Mutating an antibody Fv against a DUF4314 domain-containing protein

The target was a DUF4314 domain-containing protein from an Actinomycetes bacterium: MRDEALGNQESSPIPSKGDRIELLSPQTGVRIRGTVFYSDHIQILVKWDSGRSQSLKPAVDRYRIIE

The starting Fv, with heavy (HC) and light (LC) chains each numbered sequentially, was: VH: QVQLVQSGAEVKKPGASVKVSCKASGYTSTAYLINWVRQAPGQGLEWMGLIFPPADYTNYAQKLQGRVTMTTDTSTSTAYMELRSLRSDDTAVYYCARRDLKTYSAYWGQGTLVTVSS VL: DIQMTQSPSSLSASVGDRVTITCKASQNISDYLGWYQQKPGKAPKRLIYSASTLESGVPSRFSGSGSGTEFTLTISNLQPEDFATYYCQQPYITPYTFGQGTKLEIK

Here is the predicted structure of the unmutated complex.
Amino acid sequence: MRDEALGNQESSPIPSKGDRIELLSPQTGVRIRGTVFYSDHIQILVKWDSGRSQSLKPAVDRYRIIE
Amino acid sequence: QVQLVQSGAEVKKPGASVKVSCKASGYTSTAYLINWVRQAPGQGLEWMGLIFPPADYTNYAQKLQGRVTMTTDTSTSTAYMELRSLRSDDTAVYYCARRDLKTYSAYWGQGTLVTVSS
Amino acid sequence: DIQMTQSPSSLSASVGDRVTITCKASQNISDYLGWYQQKPGKAPKRLIYSASTLESGVPSRFSGSGSGTEFTLTISNLQPEDFATYYCQQPYITPYTFGQGTKLEIK
Repeated sequence: MRDEALGNQESSPIPSKGDRIELLSPQTGVRIRGTVFYSDHIQILVKWDSGRSQSLKPAVDRYRIIE
Repeated sequence: QVQLVQSGAEVKKPGASVKVSCKASGYTSTAYLINWVRQAPGQGLEWMGLIFPPADYTNYAQKLQGRVTMTTDTSTSTAYMELRSLRSDDTAVYYCARRDLKTYSAYWGQGTLVTVSS
Repeated sequence: DIQMTQSPSSLSASVGDRVTITCKASQNISDYLGWYQQKPGKAPKRLIYSASTLESGVPSRFSGSGSGTEFTLTISNLQPEDFATYYCQQPYITPYTFGQGTKLEIK
């Protein structure tokens, strides 16, 4: 149900803190999953299961909410 | 006006621990990241880690994993960075740097010199 | 980890000059790049965030450009107070790495 990935200019959904998200890594081509620890309309901060944290922008980054 | 004031300089022996404090004053939002950055004498800036107090979330540089702990006391607006098992190459100026996530404002503490010598 | 490589490592210039410092990321970091100025004995000061957005109170002779992997800090009409070391940093993916620095010397 929450598989809405944006392919171009449409914004990604805005998750809530604690939501799980999935992103196709542009560097590795591998899907990665993490937990959101901050979100607003401009900026999402996620801790990936690998342990790294990343900044995402709903306006440009493509991810989907999985929980 | 937001200010970050760090604890004073410290001299330590190898094997000891140090805990640097960073107190914020002035009104700020509740959504902020605190980064810790160090600079060895004559060297560049090295990111050590961050803490996001609202979620009690931390992320540490891999080379420091297991030796560093970052904490906050929100009631006093103070962040702490503890580095254990000190070595001589831990001699550096340690900075706290705060980034407000909503306004994007950035603030740096004045730095704390930690000298590790036998 | 994302490596940030600055060039040049040092440069000398005269008051009034226009100088350019380049920062290259080992992978795409979008516009997540900050430029910092550090004078001896002082904490770094952020000049630019999001690659091109000037901090409040920073003179307009400072400008930033770029996205993706290549970024540029330009200082026009160089002033004596611009003598400092400059760092780029990516706050995109942890560890939030810095470039190695560029020392700008007057003359």

Every structure and effect on binding below was a computational prediction, not a measurement.

The first mutant was LC T94I. Thr94, in CDR-L3, lay against target Ser53 and hydrogen-bonded to its backbone through both side chain and main chain, with another main-chain bond to target Arg52. Following T94I, the complex was predicted to be far less stable. No reliable pose emerged. Isoleucine is larger and lacks the hydroxyl, so both fit and hydrogen bonding may have suffered.

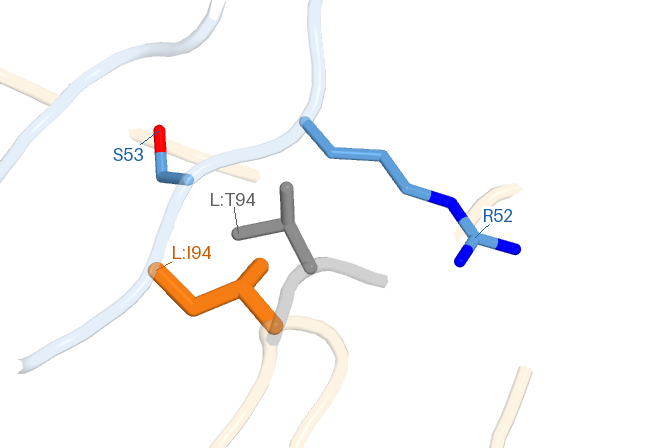
LC T94I beside target Arg52 and Ser53, with the old side chain gray, the new one orange and target residues blue. Dashes in these pictures mark polar contacts in a single prediction; some don't hold up in repeat predictions, and the text doesn't count them.

HC Y104R replaced a CDR-H3 tyrosine that grazed target Ile42 and Gln43. It strengthened predicted binding and was carried forward. Arg104 made no lasting contact with the target, so the contacts did not explain the gain.

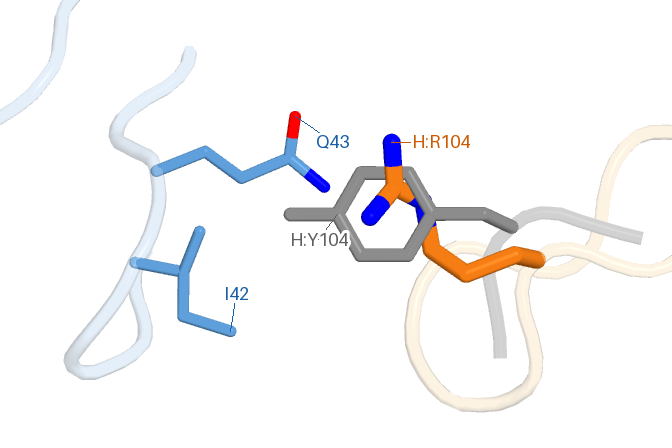
HC Y104R near target Ile42 and Gln43.

LC T94D put an acid in place of the threonine bonded to target Arg52 and Ser53. With it, the binder was expected to bind far less tightly. Yet Asp94 kept those hydrogen bonds and leaned on Arg52, and LC Tyr96 gained a bond to the Ser53 backbone. The contacts gave no explanation, though partly burying a charge may have been costly.

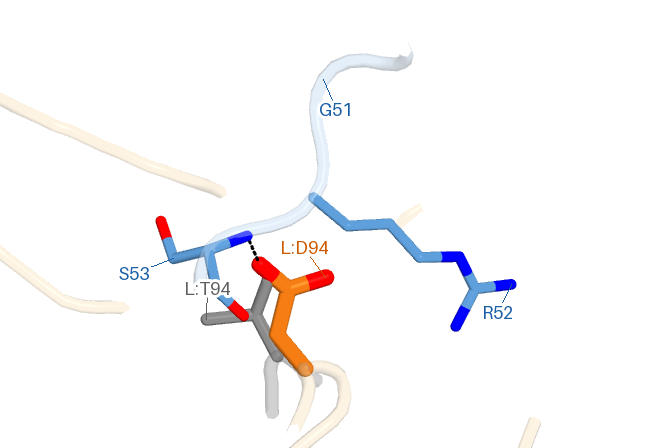
LC T94D with target Gly51, Arg52 and Ser53.

HC L101P changed the CDR-H3 leucine that rested on target Tyr38 and Leu45. The prediction was for much weaker binding. The Fv could not be placed with confidence. Proline probably fell short of this hydrophobic patch and may also have distorted the loop.

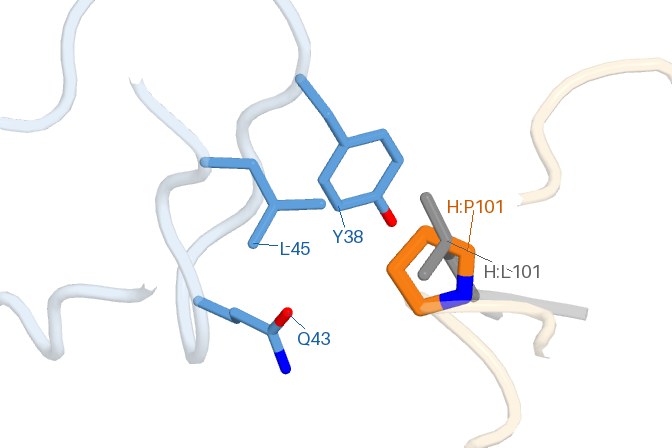
HC L101P with target Tyr38, Gln43 and Leu45.

HC L101S exchanged the same leucine for a small polar residue. Its computed effect was strongly unfavorable. Again the pose was uncertain. Since serine lacks proline's backbone restraint, lost nonpolar bulk over target Tyr38 and Leu45 was the likely common cause.

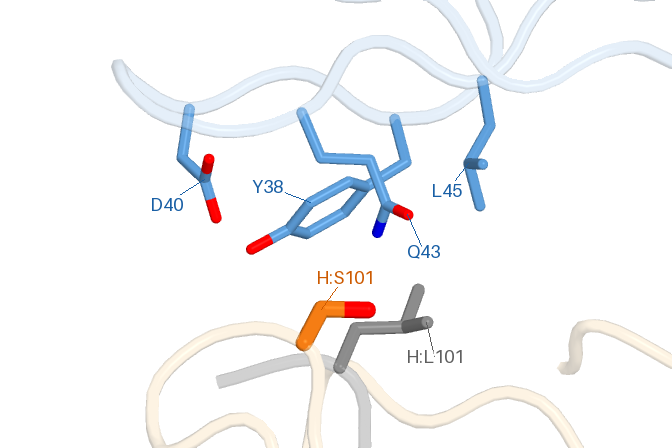
HC L101S with target Tyr38, Asp40, Gln43 and Leu45.

LC Y92L and I93L came together. Tyr92 had touched target Gln54 and Ser55, hydrogen-bonding to the former and pairing backbones with the latter, while Ile93 lay against target Arg52 and Gln54. The modelled mutant held on more tightly than the best design so far, and both mutations were kept. Leu92 retained the Gln54 packing and backbone pairing but lost the bond to Gln54, and Leu93 touched the same residues as isoleucine. That bond therefore seemed dispensable, though neither mutation could be credited alone.

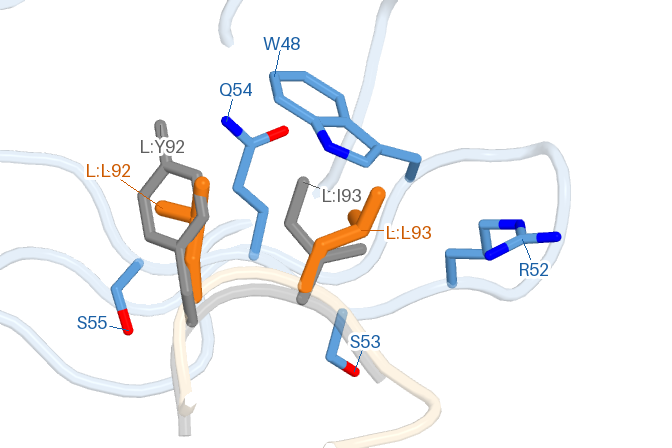
LC Y92L and I93L with target Arg52, Gln54 and Ser55.

The next mutant combined HC K102F with LC Y32V and T94N. Lys102 had brushed target Tyr38, Tyr32 in CDR-L1 had covered target Ser55 and Lys57, and Thr94 had bonded to target Arg52 and Ser53. The predicted complex was far less stable. It had no dependable pose; reduced cover from Val32 or a poor fit of Asn94 could have contributed.

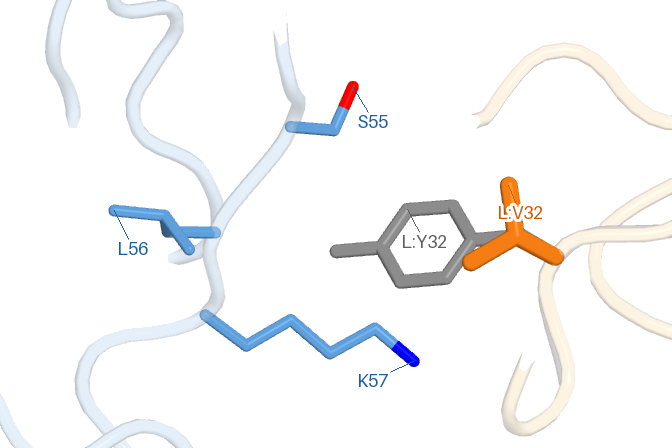
LC Y32V laid onto the earlier design's pose, beside target Ser55, Leu56 and Lys57.

LC D31W and L93W replaced an aspartate salt-bridged to target Lys57 and the leucine against target Arg52 and Gln54. The pair greatly weakened predicted binding. No convincing pose remained. Tryptophan cannot form the salt bridge, and two large rings may have crowded the interface.

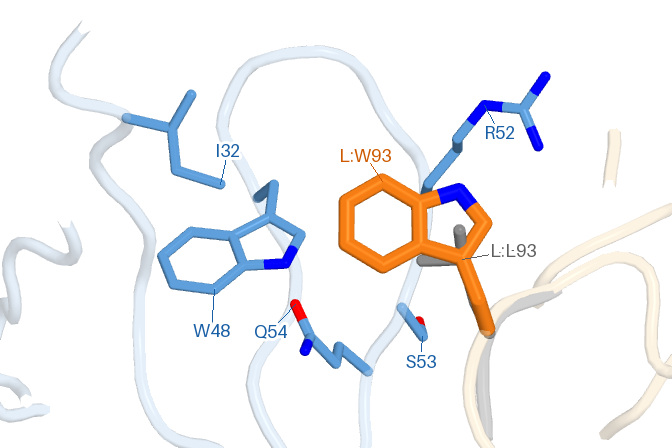
LC L93W with target Trp48, Arg52 and Gln54.

LC L92E altered the leucine that touched target Gln54 and paired backbones with target Ser55. The mutant was expected to bind less tightly. Glu92 kept both contacts and added a hydrogen bond to Gln54, which perhaps did not repay the cost of stripping water from a carboxylate.

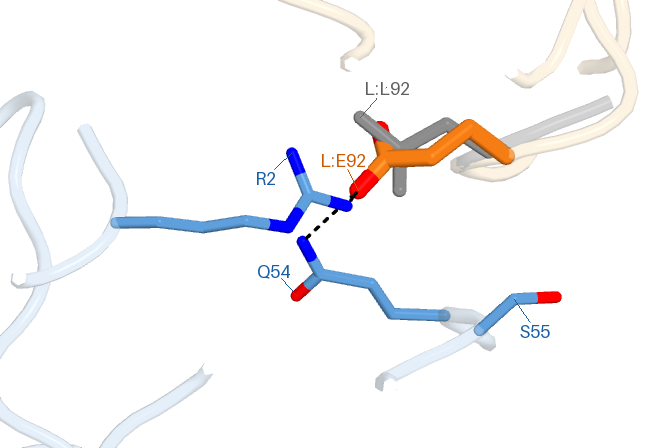
LC L92E with target Arg2, Gln54 and Ser55.

HC F52Y and L101V changed two partners of target Tyr38. Phe52, in CDR-H2, also touched target Phe37, while Leu101 reached target Leu45 and bonded through its backbone to target Gln43. On this prediction, binding became much weaker. Tyr52 kept both aromatic contacts, and Val101 kept Tyr38 and Gln43 but lost Leu45. This suggested that leucine's reach mattered, although the added hydroxyl could not be cleared of blame.

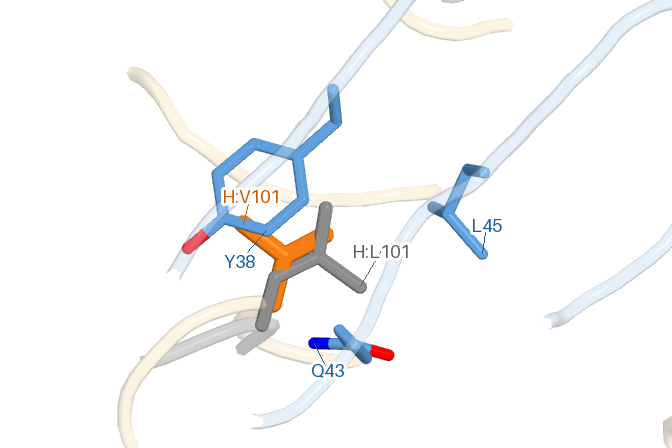
HC L101V with target Tyr38, Gln43 and Leu45.

HC Y57Q came with LC Y32H and T94E. Tyr57, in CDR-H2, had lain against target Phe37, Lys47 and Ser53, hydrogen-bonding to the last. The two LC residues had held target Arg52, Ser53, Ser55 and Lys57. The computed effect was strongly unfavorable. Without a trustworthy pose the cause was unclear, though an acid at LC 94 had already fared badly alone.

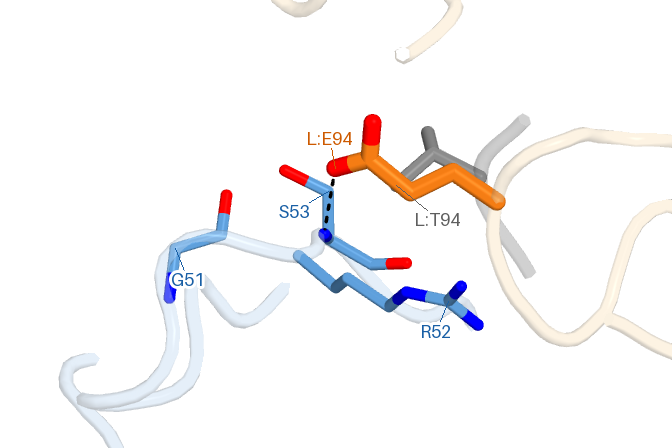
LC T94E with target Gly51, Arg52 and Ser53.

HC P54V and Y57F replaced a proline that skimmed target Lys17 and the tyrosine bonded to target Ser53. The modelled binder held on more loosely than the best design so far. Val54 still skimmed Lys17, and Phe57 kept target Phe37 and Lys47 but let go of Ser53. Either that uncompensated loss or a floppier loop without proline might have been responsible.

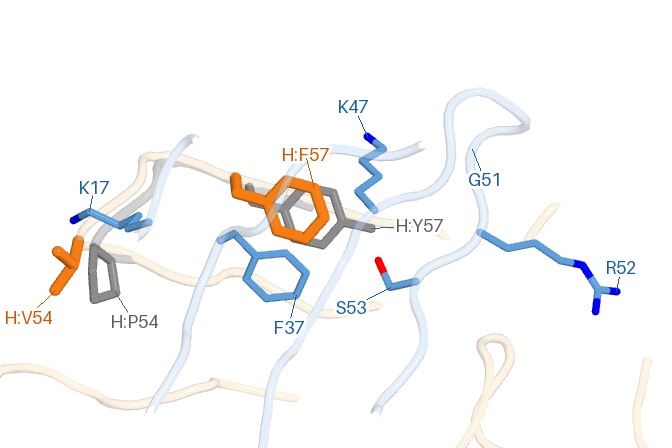
HC Y57F and P54V with target Lys17, Phe37, Lys47 and Ser53.

HC K102P changed the lysine at the edge of target Tyr38, while LC L93I restored the original residue against target Arg52 and Gln54. Following these mutations, the predicted complex was more stable, and both were retained. Pro102 lightly touched target Tyr38, Asp40 and Gln43, and Ile93 had the same partners as leucine. Proline may have steadied the loop beside HC Leu101, but its effect was not isolated.

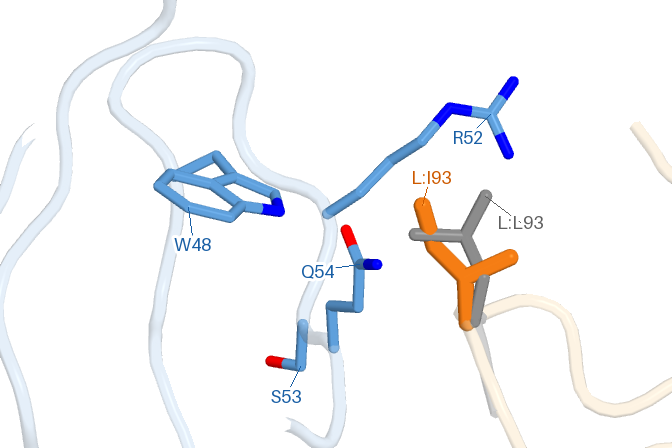
LC L93I with target Trp48, Arg52, Ser53 and Gln54.

HC A31D and A55S were combined with LC Y32L. Ala31, in CDR-H1, had sat on target Tyr38, Ala55 had grazed target Lys17, and Tyr32 had spanned target Ser55 and Lys57. Together they weakened predicted binding. Asp31 added a salt bridge to Lys17, but Ser55 of the HC had no stable contact, Leu32 reached only Lys57, and HC Phe52 lost Tyr38. The lost packing apparently outweighed the new charge pair.

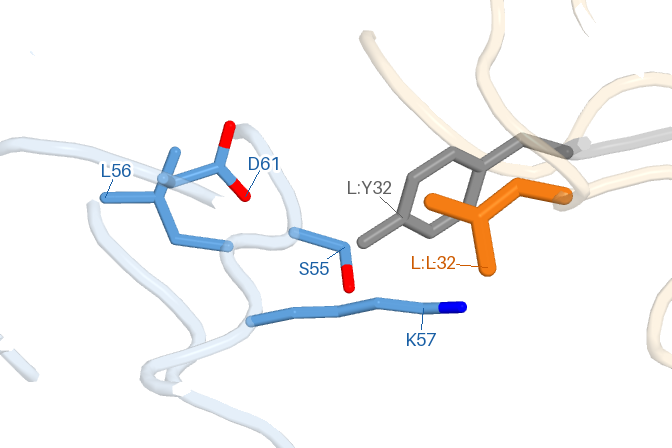
LC Y32L with target Ser55, Leu56, Lys57 and Asp61.

HC A55S appeared again, with HC Y57T and A106E. Ala55 had bordered target Lys17, Tyr57 had engaged target Phe37, Lys47 and Ser53, and Ala106 in CDR-H3 had no persistent contact. This mutant was expected to bind more tightly and became the best design so far. HC Ser55 brushed Lys17 and Phe37, Thr57 kept Phe37 and Lys47 without Ser53, and Glu106 found no steady partner. HC Thr58 gained a backbone hydrogen bond to Lys47. A smaller residue at 57 may have let the loop settle closer, though the credit could not be divided.

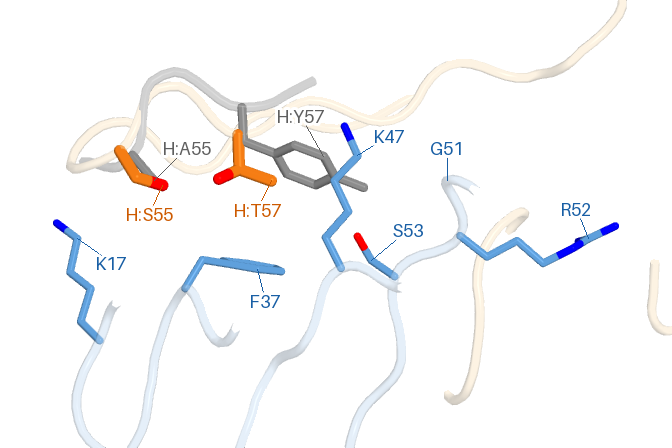
HC Y57T and A55S with target Lys17, Phe37, Lys47 and Ser53.

HC N59L replaced a CDR-H2 asparagine hydrogen-bonded to target Ser53 and the target Gly51 backbone. The prediction was for weaker binding. Leu59 rested against target Lys47, Arg52 and Ser53, but this packing seemingly could not replace the amide's bonds.

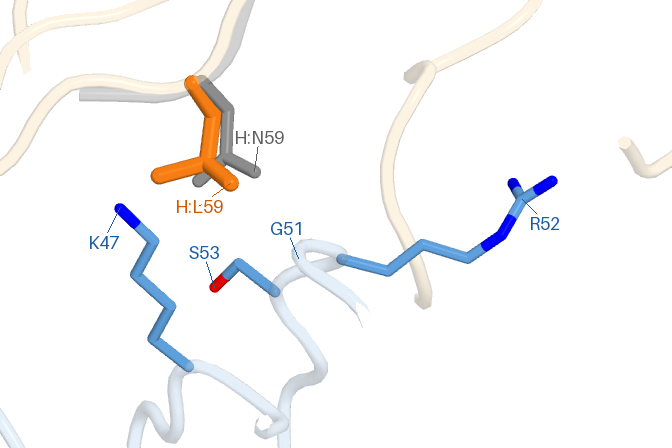
HC N59L with target Lys47, Gly51, Arg52 and Ser53.

LC Y32V and P95K changed the tyrosine over target Ser55 and Lys57 and a CDR-L3 proline that just reached target Arg52. Their computed effect was strongly unfavorable. The binding pose was unresolved. Valine offers less surface than tyrosine, and removing proline may have unsettled neighboring LC Thr94.

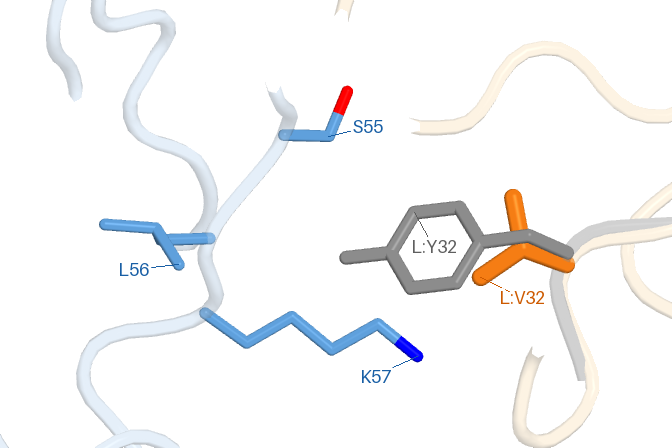
LC Y32V laid onto the earlier design's pose, with target Ser55, Leu56 and Lys57.

HC T57I and LC T94W replaced two threonines, the first against target Phe37 and Lys47, the second bonded to target Arg52 and Ser53. The modelled binder held on far more loosely than the best design so far. Ile57 kept only Phe37, while Trp94 reached Phe37 but lost the side-chain bond to Ser53. CDR-L1 gained contacts with target Gln27, Lys57 and Asp61, whereas HC Leu33, Thr58 and Asn59 lost theirs with target Leu45, Lys47 and Gly51, respectively. The added bulk may have tipped the target away from the HC.

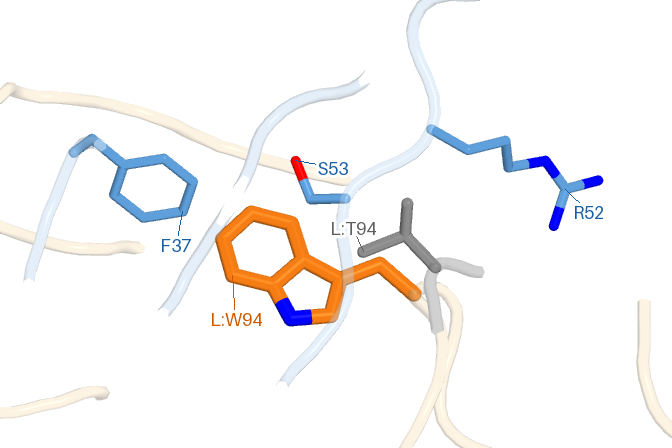
LC T94W with target Phe37, Arg52 and Ser53.

The best design overall carried HC A55S, Y57T, K102P, Y104R and A106E, plus LC Y92L. It had a confidently modelled interface and was predicted to bind far better than the start: VH: QVQLVQSGAEVKKPGASVKVSCKASGYTSTAYLINWVRQAPGQGLEWMGLIFPPSDTTNYAQKLQGRVTMTTDTSTSTAYMELRSLRSDDTAVYYCARRDLPTRSEYWGQGTLVTVSS VL: DIQMTQSPSSLSASVGDRVTITCKASQNISDYLGWYQQKPGKAPKRLIYSASTLESGVPSRFSGSGSGTEFTLTISNLQPEDFATYYCQQPLITPYTFGQGTKLEIK

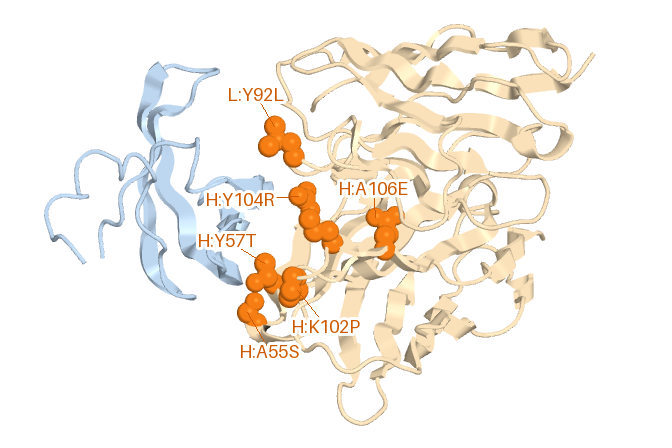
The final complex, with the target pale blue, the binder pale orange and side chains that differ from the start as orange spheres.

The predictions favored a binder that paired CDR-L3 with the target strand from Arg52 to Ser55 and covered target Phe37, Tyr38 and Leu45 with nonpolar side chains. Along the strand, they favored small, neutral, hydroxyl-bearing threonine at LC 94, leucine over glutamate at LC 92, and isoleucine or leucine at LC 93. Over the hydrophobic patch, they favored leucine's full reach at HC 101, alongside HC Phe52 and Leu33. A hydrogen-bonding amide was preferred at HC 59, and arginine over tyrosine at HC 104. Support for LC Tyr32 and Asp31 around target Lys57, and for HC Thr57 and Pro102, came only from combined mutations. The predictions argued against acids at LC 92 or 94, extra bulk at LC 94, shorter side chains at HC 101, and trading established packing for a new salt bridge.